Notebook on an antibody Fv against YajC

The target is YajC, a small accessory subunit of the bacterial Sec translocon, here from Gemmatimonadota. The binder is an antibody Fv, one heavy-chain and one light-chain variable domain, and residues are numbered sequentially along each chain.

Target sequence: MLFGGLFAIFYFLLIRPQKKQQKAHDQMVKSLTKGDEIVTVGGVVGNVIHLTEDRITIKTAGDTRIEIDRAKIGRRLSGGD

Starting design: VH: DVQLQESGPGLVKPSQSLSLTCTVTGYSITRVYNWNWIRQFPGNKLEWMGYILDEEDTDYNPSLKSRISITRDTSKNQFFLQLNSVTTEDTATYYCAIFQYRFHYWGQGTLVTVSA VL: DIVLTQSPTIMSVSPGEKVTLTCSASSSVYDGLLYWYQQKPGSSPKVWIYSTSNLASGVPARFSGSGSGTSYSLTISSMEAEDAASYFCLQISDDTRTFGGGTKLELK

Modelled complex:
Amino acid sequence: MLFGGLFAIFYFLLIRPQKKQQKAHDQMVKSLTKGDEIVTVGGVVGNVIHLTEDRITIKTAGDTRIEIDRAKIGRRLSGGD
Amino acid sequence: DVQLQESGPGLVKPSQSLSLTCTVTGYSITRVYNWNWIRQFPGNKLEWMGYILDEEDTDYNPSLKSRISITRDTSKNQFFLQLNSVTTEDTATYYCAIFQYRFHYWGQGTLVTVSA
Amino acid sequence: DIVLTQSPTIMSVSPGEKVTLTCSASSSVYDGLLYWYQQKPGSSPKVWIYSTSNLASGVPARFSGSGSGTSYSLTISSMEAEDAASYFCLQISDDTRTFGGGTKLELK
Repeated sequence: MLFGGLFAIFYFLLIRPQKKQQKAHDQMVKSLTKGDEIVTVGGVVGNVIHLTEDRITIKTAGDTRIEIDRAKIGRRLSGGD
Repeated sequence: DVQLQESGPGLVKPSQSLSLTCTVTGYSITRVYNWNWIRQFPGNKLEWMGYILDEEDTDYNPSLKSRISITRDTSKNQFFLQLNSVTTEDTATYYCAIFQYRFHYWGQGTLVTVSA
Repeated sequence: DIVLTQSPTIMSVSPGEKVTLTCSASSSVYDGLLYWYQQKPGSSPKVWIYSTSNLASGVPARFSGSGSGTSYSLTISSMEAEDAASYFCLQISDDTRTFGGGTKLELK
């Protein structure tokens, strides 16, 4: 009884937030379109110019084109302001 | 802040070409590719016309594809709309805009009337 | 090509009433790329709801969005005078953007 309640508390505090974050990240990667600005896991910043099922090509500040594994997309930048 | 400003002639004769300029301040057009032209007809209907990502990657509304061209001049931080062979049906308010994830920025719009 | 249909073209609503605006797509669209715009006379459109259900900055909490596939809606839980405006849906695909025809929301 006590251990079941403690496990439920840890689940909602620790595990559930992680799963929500991963799901949100997966949805973000799926919704990427040309023009979106992203940061890779390794910290490279660029704009999406081409997408395939497995790969995304970004253009960096030096007009360099880099092909990135979709699994290595870190976050999408908000842009503007 | 990012600001977009449309400019060009407000009156164009039928069969001529409509040419508009969007001047961008506060942001470089080379860092964000998604530079759009949209128009709004007198009945409030909005129509996406096209965008430019760079000189090699432009996408146009299929209904306009035969007569539209969108280009840019990165040295002036401007991008341009050309619409050929206009008719009175092209009378509208023309906007330039960014569509960037959850932040969308629009110019104030410029009315272009096509009339003899 | 995807067509977004918003009906009716004009809707009149009394203060305090619940409002539901609809946007129907001719084929399935991705809800992560479905947006709503508000436009008042003399002003440019403003993004109001992004990715079907996320309120843009400064949008009052009485607004909400929902939908999937071919059917999307914008809801105002209680109509206020400042909510009178035209509302447009927008879908973004790989190479096109499509606006709905809009619904003008008026205060009765």

The site is rich in positive charge. It takes in the end of a helix (Lys30, Ser31), the loop after it (Thr33, Lys34), strand residues Glu37, Lys59, Arg65 and Arg76, and the C-terminal tail around Ser78 and Asp81. In the starting design, heavy-chain Asp54 forms salt bridges with target Lys59 and Arg65, heavy-chain Asp57 forms one with Lys34, and light-chain Tyr30 and Leu33 pack against Lys30, Ser31 and Thr33. All structures and binding effects here come from computation; none has been measured.

The first variant changes two residues of CDR-H3, heavy-chain Arg102 to Ile and Tyr105 to Glu. The predicted effect is neutral, and the parent stays. Arg102 hydrogen-bonds to target Ser78 and Tyr105 to the backbone of target Asp81; neither replacement keeps a lasting contact, and Phe103 stops packing on Ser78. Glutamate is a poor match for acidic Asp81, yet the pair costs nothing overall, so these tail contacts probably contribute little.

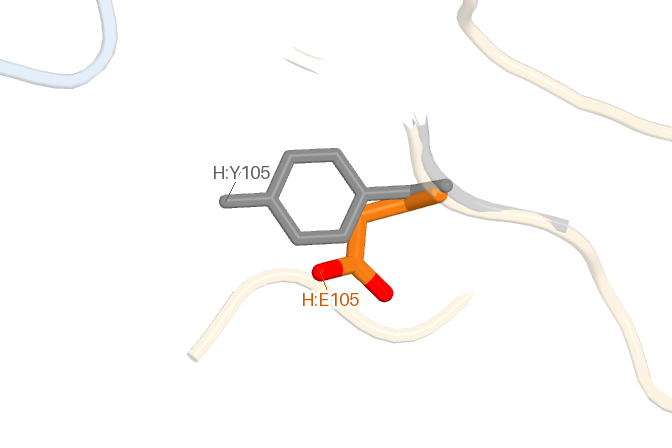
Heavy-chain Tyr105 to Glu, old side chain gray and new one orange, with the old binder laid onto the new pose; no target residue (blue) is close enough to be drawn. Here and below, any dashes link polar atoms that lie close in one sampled model; only those that persist from model to model count as bonds in the text.

Next come two CDR-H2 replacements, heavy-chain Tyr51 to Phe and Asp54 to Asn. The predicted effect is positive, and this variant becomes the parent. Tyr51 only grazes target Lys34, while Phe51 packs against it. Asn54 gives up both salt bridges and keeps a light touch on Lys59. Nearby, Asp57 gains packing on Ile49, while Phe103 and light-chain Tyr30 each lose a contact with a serine. Phenylalanine, without the hydroxyl, may sit better on the greasy part of the lysine chain, but the two edits are not separated.

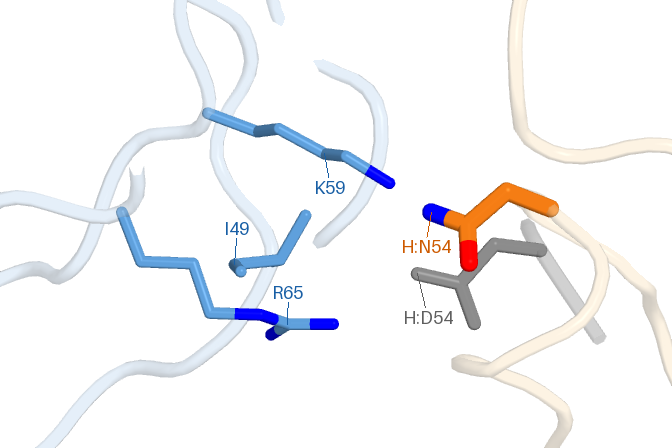
Heavy-chain Asp54 to Asn, with target Ile49, Lys59 and Arg65.

The following variant pairs heavy-chain Asp59 to Gly in CDR-H2 with Arg102 to Asp in CDR-H3. The predicted effect is negative, and the parent is kept. In the parent, Asp59 holds a salt bridge with target Lys34, and Arg102 brushes Gly79 and Asp81. The variant's modelled pose is too uncertain to read new contacts from. Glycine cannot pair with a lysine, which may be part of the loss; Asp102 could share the blame.

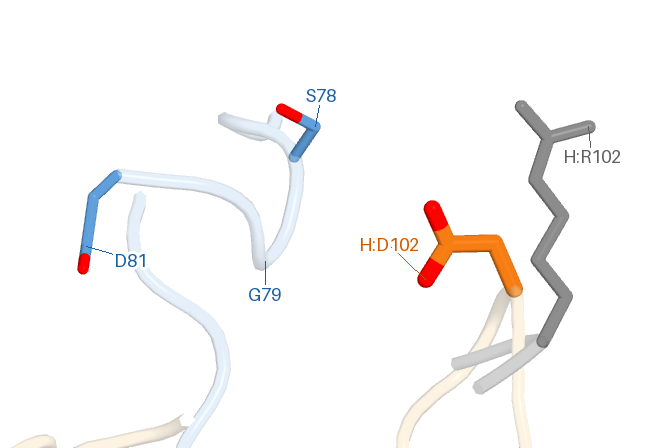
Heavy-chain Arg102 to Asp, with target Ser78, Gly79 and Asp81.

Two more CDR-H3 replacements are heavy-chain Tyr101 to Arg and Phe103 to Val. The predicted effect is neutral, so nothing is carried forward. Tyr101 packs on target Arg76 and Gly79; Arg101 still packs on Arg76, though it brings a like charge close. Val103 keeps the packing of Phe103 on Gly79 and Gly80. The retained packing perhaps offsets the repulsion.

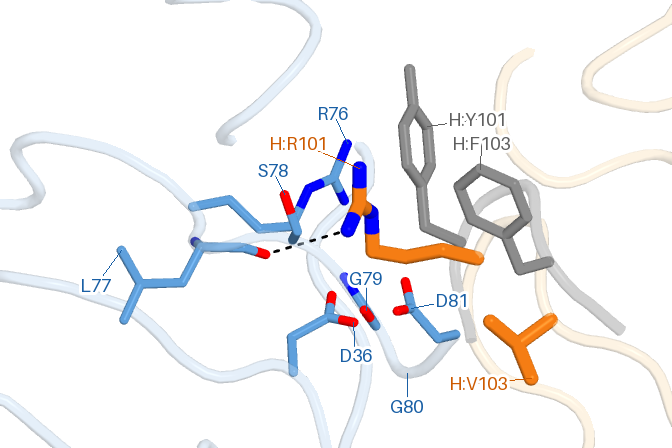
Heavy-chain Tyr101 to Arg and Phe103 to Val, with target Asp36, Arg76, Leu77, Ser78, Gly79, Gly80 and Asp81.

Here heavy-chain Asn54 returns to Asp, while in CDR-L1 light-chain Tyr30 goes to Lys and Gly32 to Met. The predicted effect is positive, and all three are carried forward. Asp54 regains a salt bridge with target Lys59. Met32 packs on Gln27, Lys30 and Ser31 of the helix, where Gly32 only touched Ser31. Light-chain Lys30 lies near target Arg70, an unfavorable like charge, and Phe103 loses its packing on Gly79. The restored charge pair and the larger, greasy methionine plausibly outweigh these costs, though no edit is tested alone.

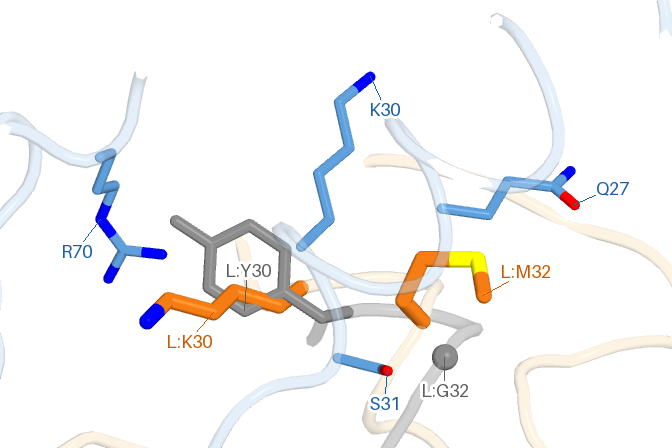
Light-chain Gly32 to Met and Tyr30 to Lys, with target Gln27, Lys30, Ser31 and Arg70.

This variant spreads its replacements over three loops: heavy-chain Asn34 to Asp in CDR-H1, heavy-chain Arg102 to His in CDR-H3, and light-chain Asp94 to Met in CDR-L3. The predicted effect is strongly negative, and the parent stands. There, Asn34 hydrogen-bonds to the backbone of target Lys34, Arg102 grazes Asp81, and light-chain Asp94 packs on Leu51. The model does not place the variant reliably, so its contacts cannot say which edit does the harm.

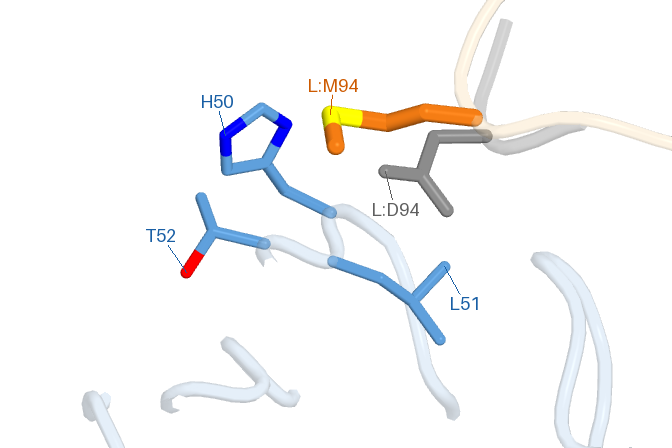
Light-chain Asp94 to Met, the variant laid onto the earlier design's pose, with target His50, Leu51 and Thr52.

Now heavy-chain Tyr33 goes to Phe in CDR-H1 and light-chain Asp94 to Val in CDR-L3. The predicted effect is neutral; the parent remains. Phe33 moves its faint contact from target Gly35 to Gly79, and Phe103 no longer packs on Asp81. Val94 packs on Leu51 just as Asp94 does, as a greasy side chain reasonably might, so the acid at light-chain 94 does not look essential.

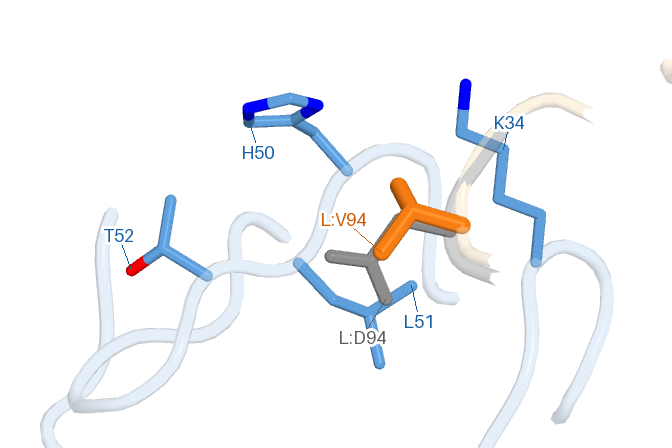
Light-chain Asp94 to Val, with target Lys34, His50, Leu51 and Thr52.

In CDR-H1, heavy-chain Val32 becomes His and Asn34 becomes Asp. Again the predicted effect is neutral, and the parent is unchanged. His32 keeps the packing of Val32 on target Asn47, adds Lys59 and hydrogen-bonds to Asp63. Asp34 loses the hydrogen bond of Asn34 and only skims Lys34 and Gly35. Tyr33 gains a hydrogen bond to Glu37, Asp54 packs on Lys59, and Phe103 trades Asp81 for Gly79. The contacts do not explain why so many additions bring no predicted gain.

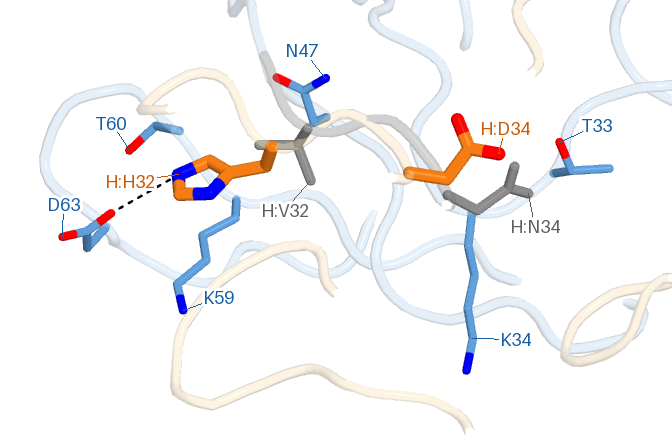
Heavy-chain Val32 to His and Asn34 to Asp, with target Thr33, Lys34, Asn47, Lys59, Thr60 and Asp63.

The same loop is then changed at three neighbors: heavy-chain Val32 to Ser, Tyr33 to Gly and Asn34 to Ser. The predicted effect is positive, and the triple replacement enters the parent. Ser32 shifts its packing from target Asn47 to Glu37, and Gly33 forms a backbone-to-backbone hydrogen bond with Gly35. Ser34 keeps only light touches on Lys34 and Gly35, while Asp54 adds packing on Lys59. Smaller side chains may let this loop settle closer to the strand, but the three act together.

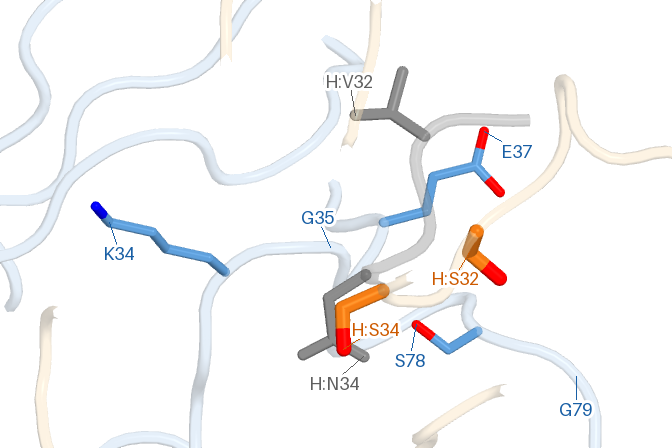
Heavy-chain Val32 to Ser and Asn34 to Ser, the old binder laid onto the new pose, with target Lys34, Gly35, Glu37, Ser78 and Gly79.

Attention turns to CDR-L3, with light-chain Asp94 to Tyr and Asp95 to Ser. The predicted effect is neutral, and neither is kept. Tyr94 packs on target Leu51 and Thr52 and hydrogen-bonds to Glu53 and Arg70. Ser95, being uncharged, gives up the salt bridge of Asp95 with Lys34 and barely reaches it. The tyrosine's new contacts may make up for the lost charge pair.

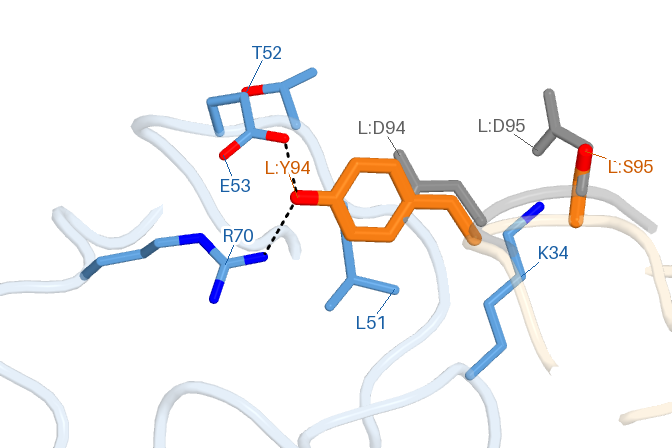
Light-chain Asp94 to Tyr and Asp95 to Ser, with target Lys34, Leu51, Thr52, Glu53 and Arg70.

Three light-chain replacements follow: Leu33 to Val, Asp95 to Gly and Arg97 to Leu. The predicted effect is strongly negative, and the parent holds. Val33 loses the packing of Leu33 on target Ser31 and Thr33. Gly95 swaps the salt bridge with Lys34 for a backbone hydrogen bond to Thr33, and Leu97 drops Arg97's faint contacts. On the heavy chain, Tyr101 gains a hydrogen bond to Arg76, but Asp54 stops packing on Lys59, and Glu56 and Asp57 lose their salt bridges with it. Fewer opposite-charge pairs probably account for some of the fall.

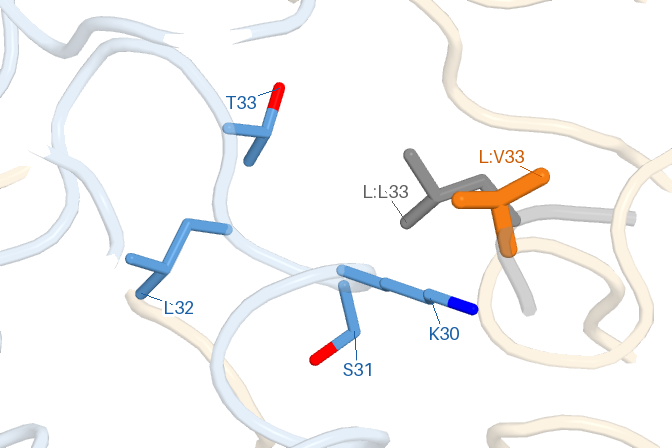
Light-chain Leu33 to Val, with target Lys30, Ser31, Leu32 and Thr33.

A heavy-chain variant combines Ser32 to Gly, Phe51 to Gly and Arg102 to Lys. The predicted effect is strongly negative, so the parent is retained. Gly32 merely touches target Gly35, Glu37 and Asn47, whereas Ser32 packs on Glu37. Gly51 loses Phe51's packing on Lys34, as expected without a side chain. Residue 102 has no lasting contact before or after. The lost packing is a likely contributor, with no way to apportion it.

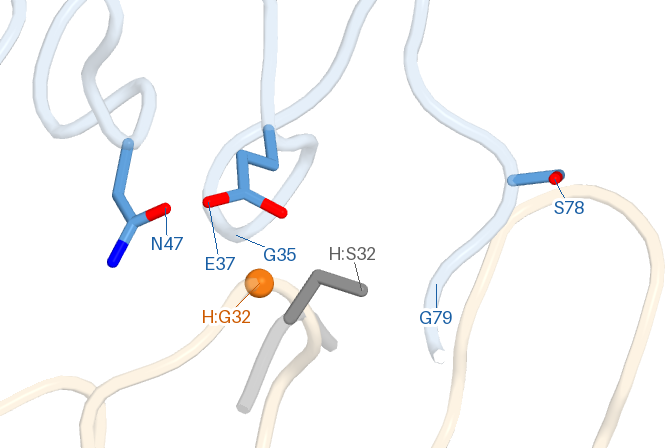
Heavy-chain Ser32 to Gly, with target Gly35, Glu37, Asn47, Ser78 and Gly79.

Another triple takes heavy-chain Asp54 to Ile and Asp59 to Thr, with light-chain Leu33 to Phe. The predicted effect is strongly negative, and the parent is unaltered. Ile54 packs on target Asn47 instead of pairing with Lys59, and Thr59 loses the salt bridge with Lys34. Phe33 retains Leu33's packing on Ser31 and Thr33. Glu55 gains packing on Lys59, but Phe51 leaves Lys34, and Glu56 loses its salt bridges with Lys59 and Arg65. Uncharged side chains cannot replace acids facing lysines, a probable part of the loss.

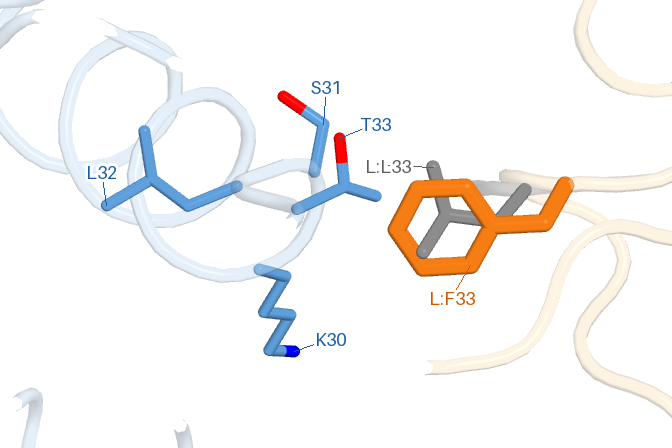
Light-chain Leu33 to Phe, with target Lys30, Ser31, Leu32 and Thr33.

Heavy-chain Phe99 to Ile in CDR-H3 is joined by light-chain Asp94 to Ser in CDR-L3. The predicted effect is positive, and both pass into the parent. Residue 99 has no lasting target contact in either form, and Ser94 only grazes target Lys34 and Leu51. The gain appears next door: heavy-chain Gln100 now hydrogen-bonds to the backbone of Lys34 and to Asp36, and packs on Gly35. Asp54 loses its packing on Lys59. The smaller isoleucine may help Gln100 settle, but that is indirect and unproven.

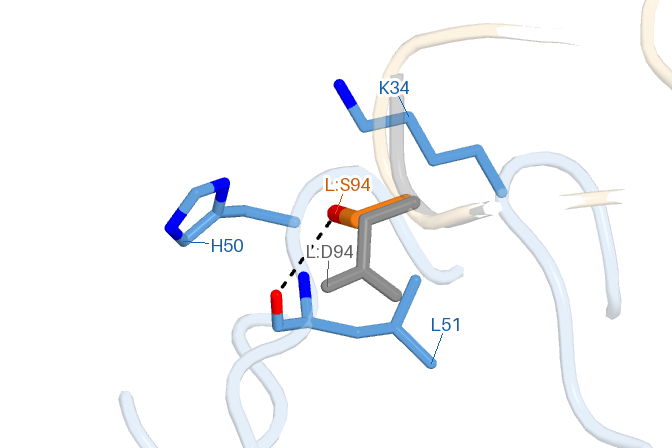
Light-chain Asp94 to Ser, with target Lys34, His50 and Leu51.

The next pair is heavy-chain Asp59 to Arg in CDR-H2 and Tyr101 to Asn in CDR-H3. The predicted effect is strongly negative, and the parent stays. Arg59 puts a positive charge beside target Lys34, where Asp59 makes a salt bridge. Asn101 hydrogen-bonds to Arg76 and still packs on it, but loses Ser31. Gln100 gains a hydrogen bond to Thr33 and packing on Asp36. Repulsion at Lys34 is a plausible cause, though Asn101 may add to it.

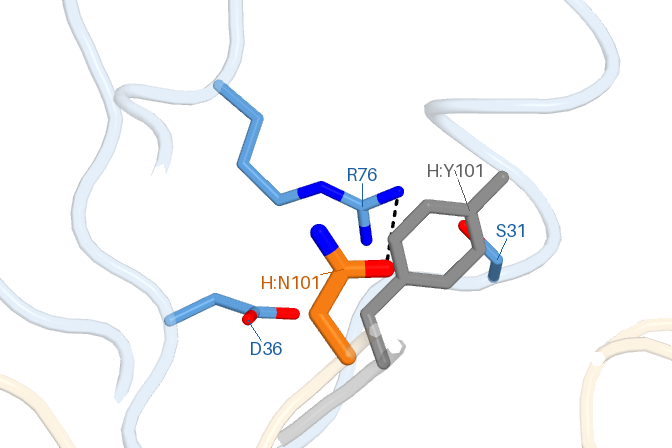
Heavy-chain Tyr101 to Asn, with target Ser31, Asp36 and Arg76.

The best design overall is therefore the variant with heavy-chain Ile99 and light-chain Ser94, on top of the earlier carried-forward replacements. Its predicted binding is far better than that of the starting design, and its interface is modelled with confidence.

Final design: VH: DVQLQESGPGLVKPSQSLSLTCTVTGYSITRSGSWNWIRQFPGNKLEWMGFILDEEDTDYNPSLKSRISITRDTSKNQFFLQLNSVTTEDTATYYCAIIQYRFHYWGQGTLVTVSA VL: DIVLTQSPTIMSVSPGEKVTLTCSASSSVKDMLLYWYQQKPGSSPKVWIYSTSNLASGVPARFSGSGSGTSYSLTISSMEAEDAASYFCLQISSDTRTFGGGTKLELK

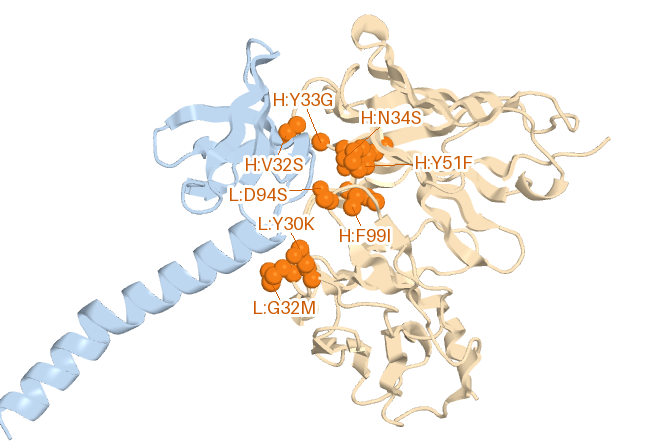
The whole final complex, target pale blue and binder pale orange, with the side chains that differ from the start shown as orange spheres.

What the predictions favor is, first, acid in CDR-H2 facing the target's basic patch. Heavy-chain Asp54, Glu56, Asp57 and Asp59 pair with Lys34, Lys59 and Arg65. Every replacement of Asp59 accompanies a loss, always with other edits; a positive charge there is best avoided. Asp54 is less clear, since Asn54 came with one gain and Asp54 with another. An aromatic at heavy-chain 51 suits Lys34; glycine does not look suitable. In CDR-H1, small residues at 32 to 34 are favored as a set, though not glycine at 32 on present evidence. In CDR-H3, Gln100 serves Lys34 to Asp36, and Tyr101 packs on Ser31 and Arg76. Phe103 meets Gly79, where valine seems tolerated. Arg102 touches little, yet none of its replacements helps. On the light chain, a greasy Met32 suits the helix end, and Leu33 is worth keeping for Ser31 and Thr33, although its replacements were never tested alone. Position 94 accepts several side chains, while Asp95 offers Lys34 a useful but perhaps replaceable charge.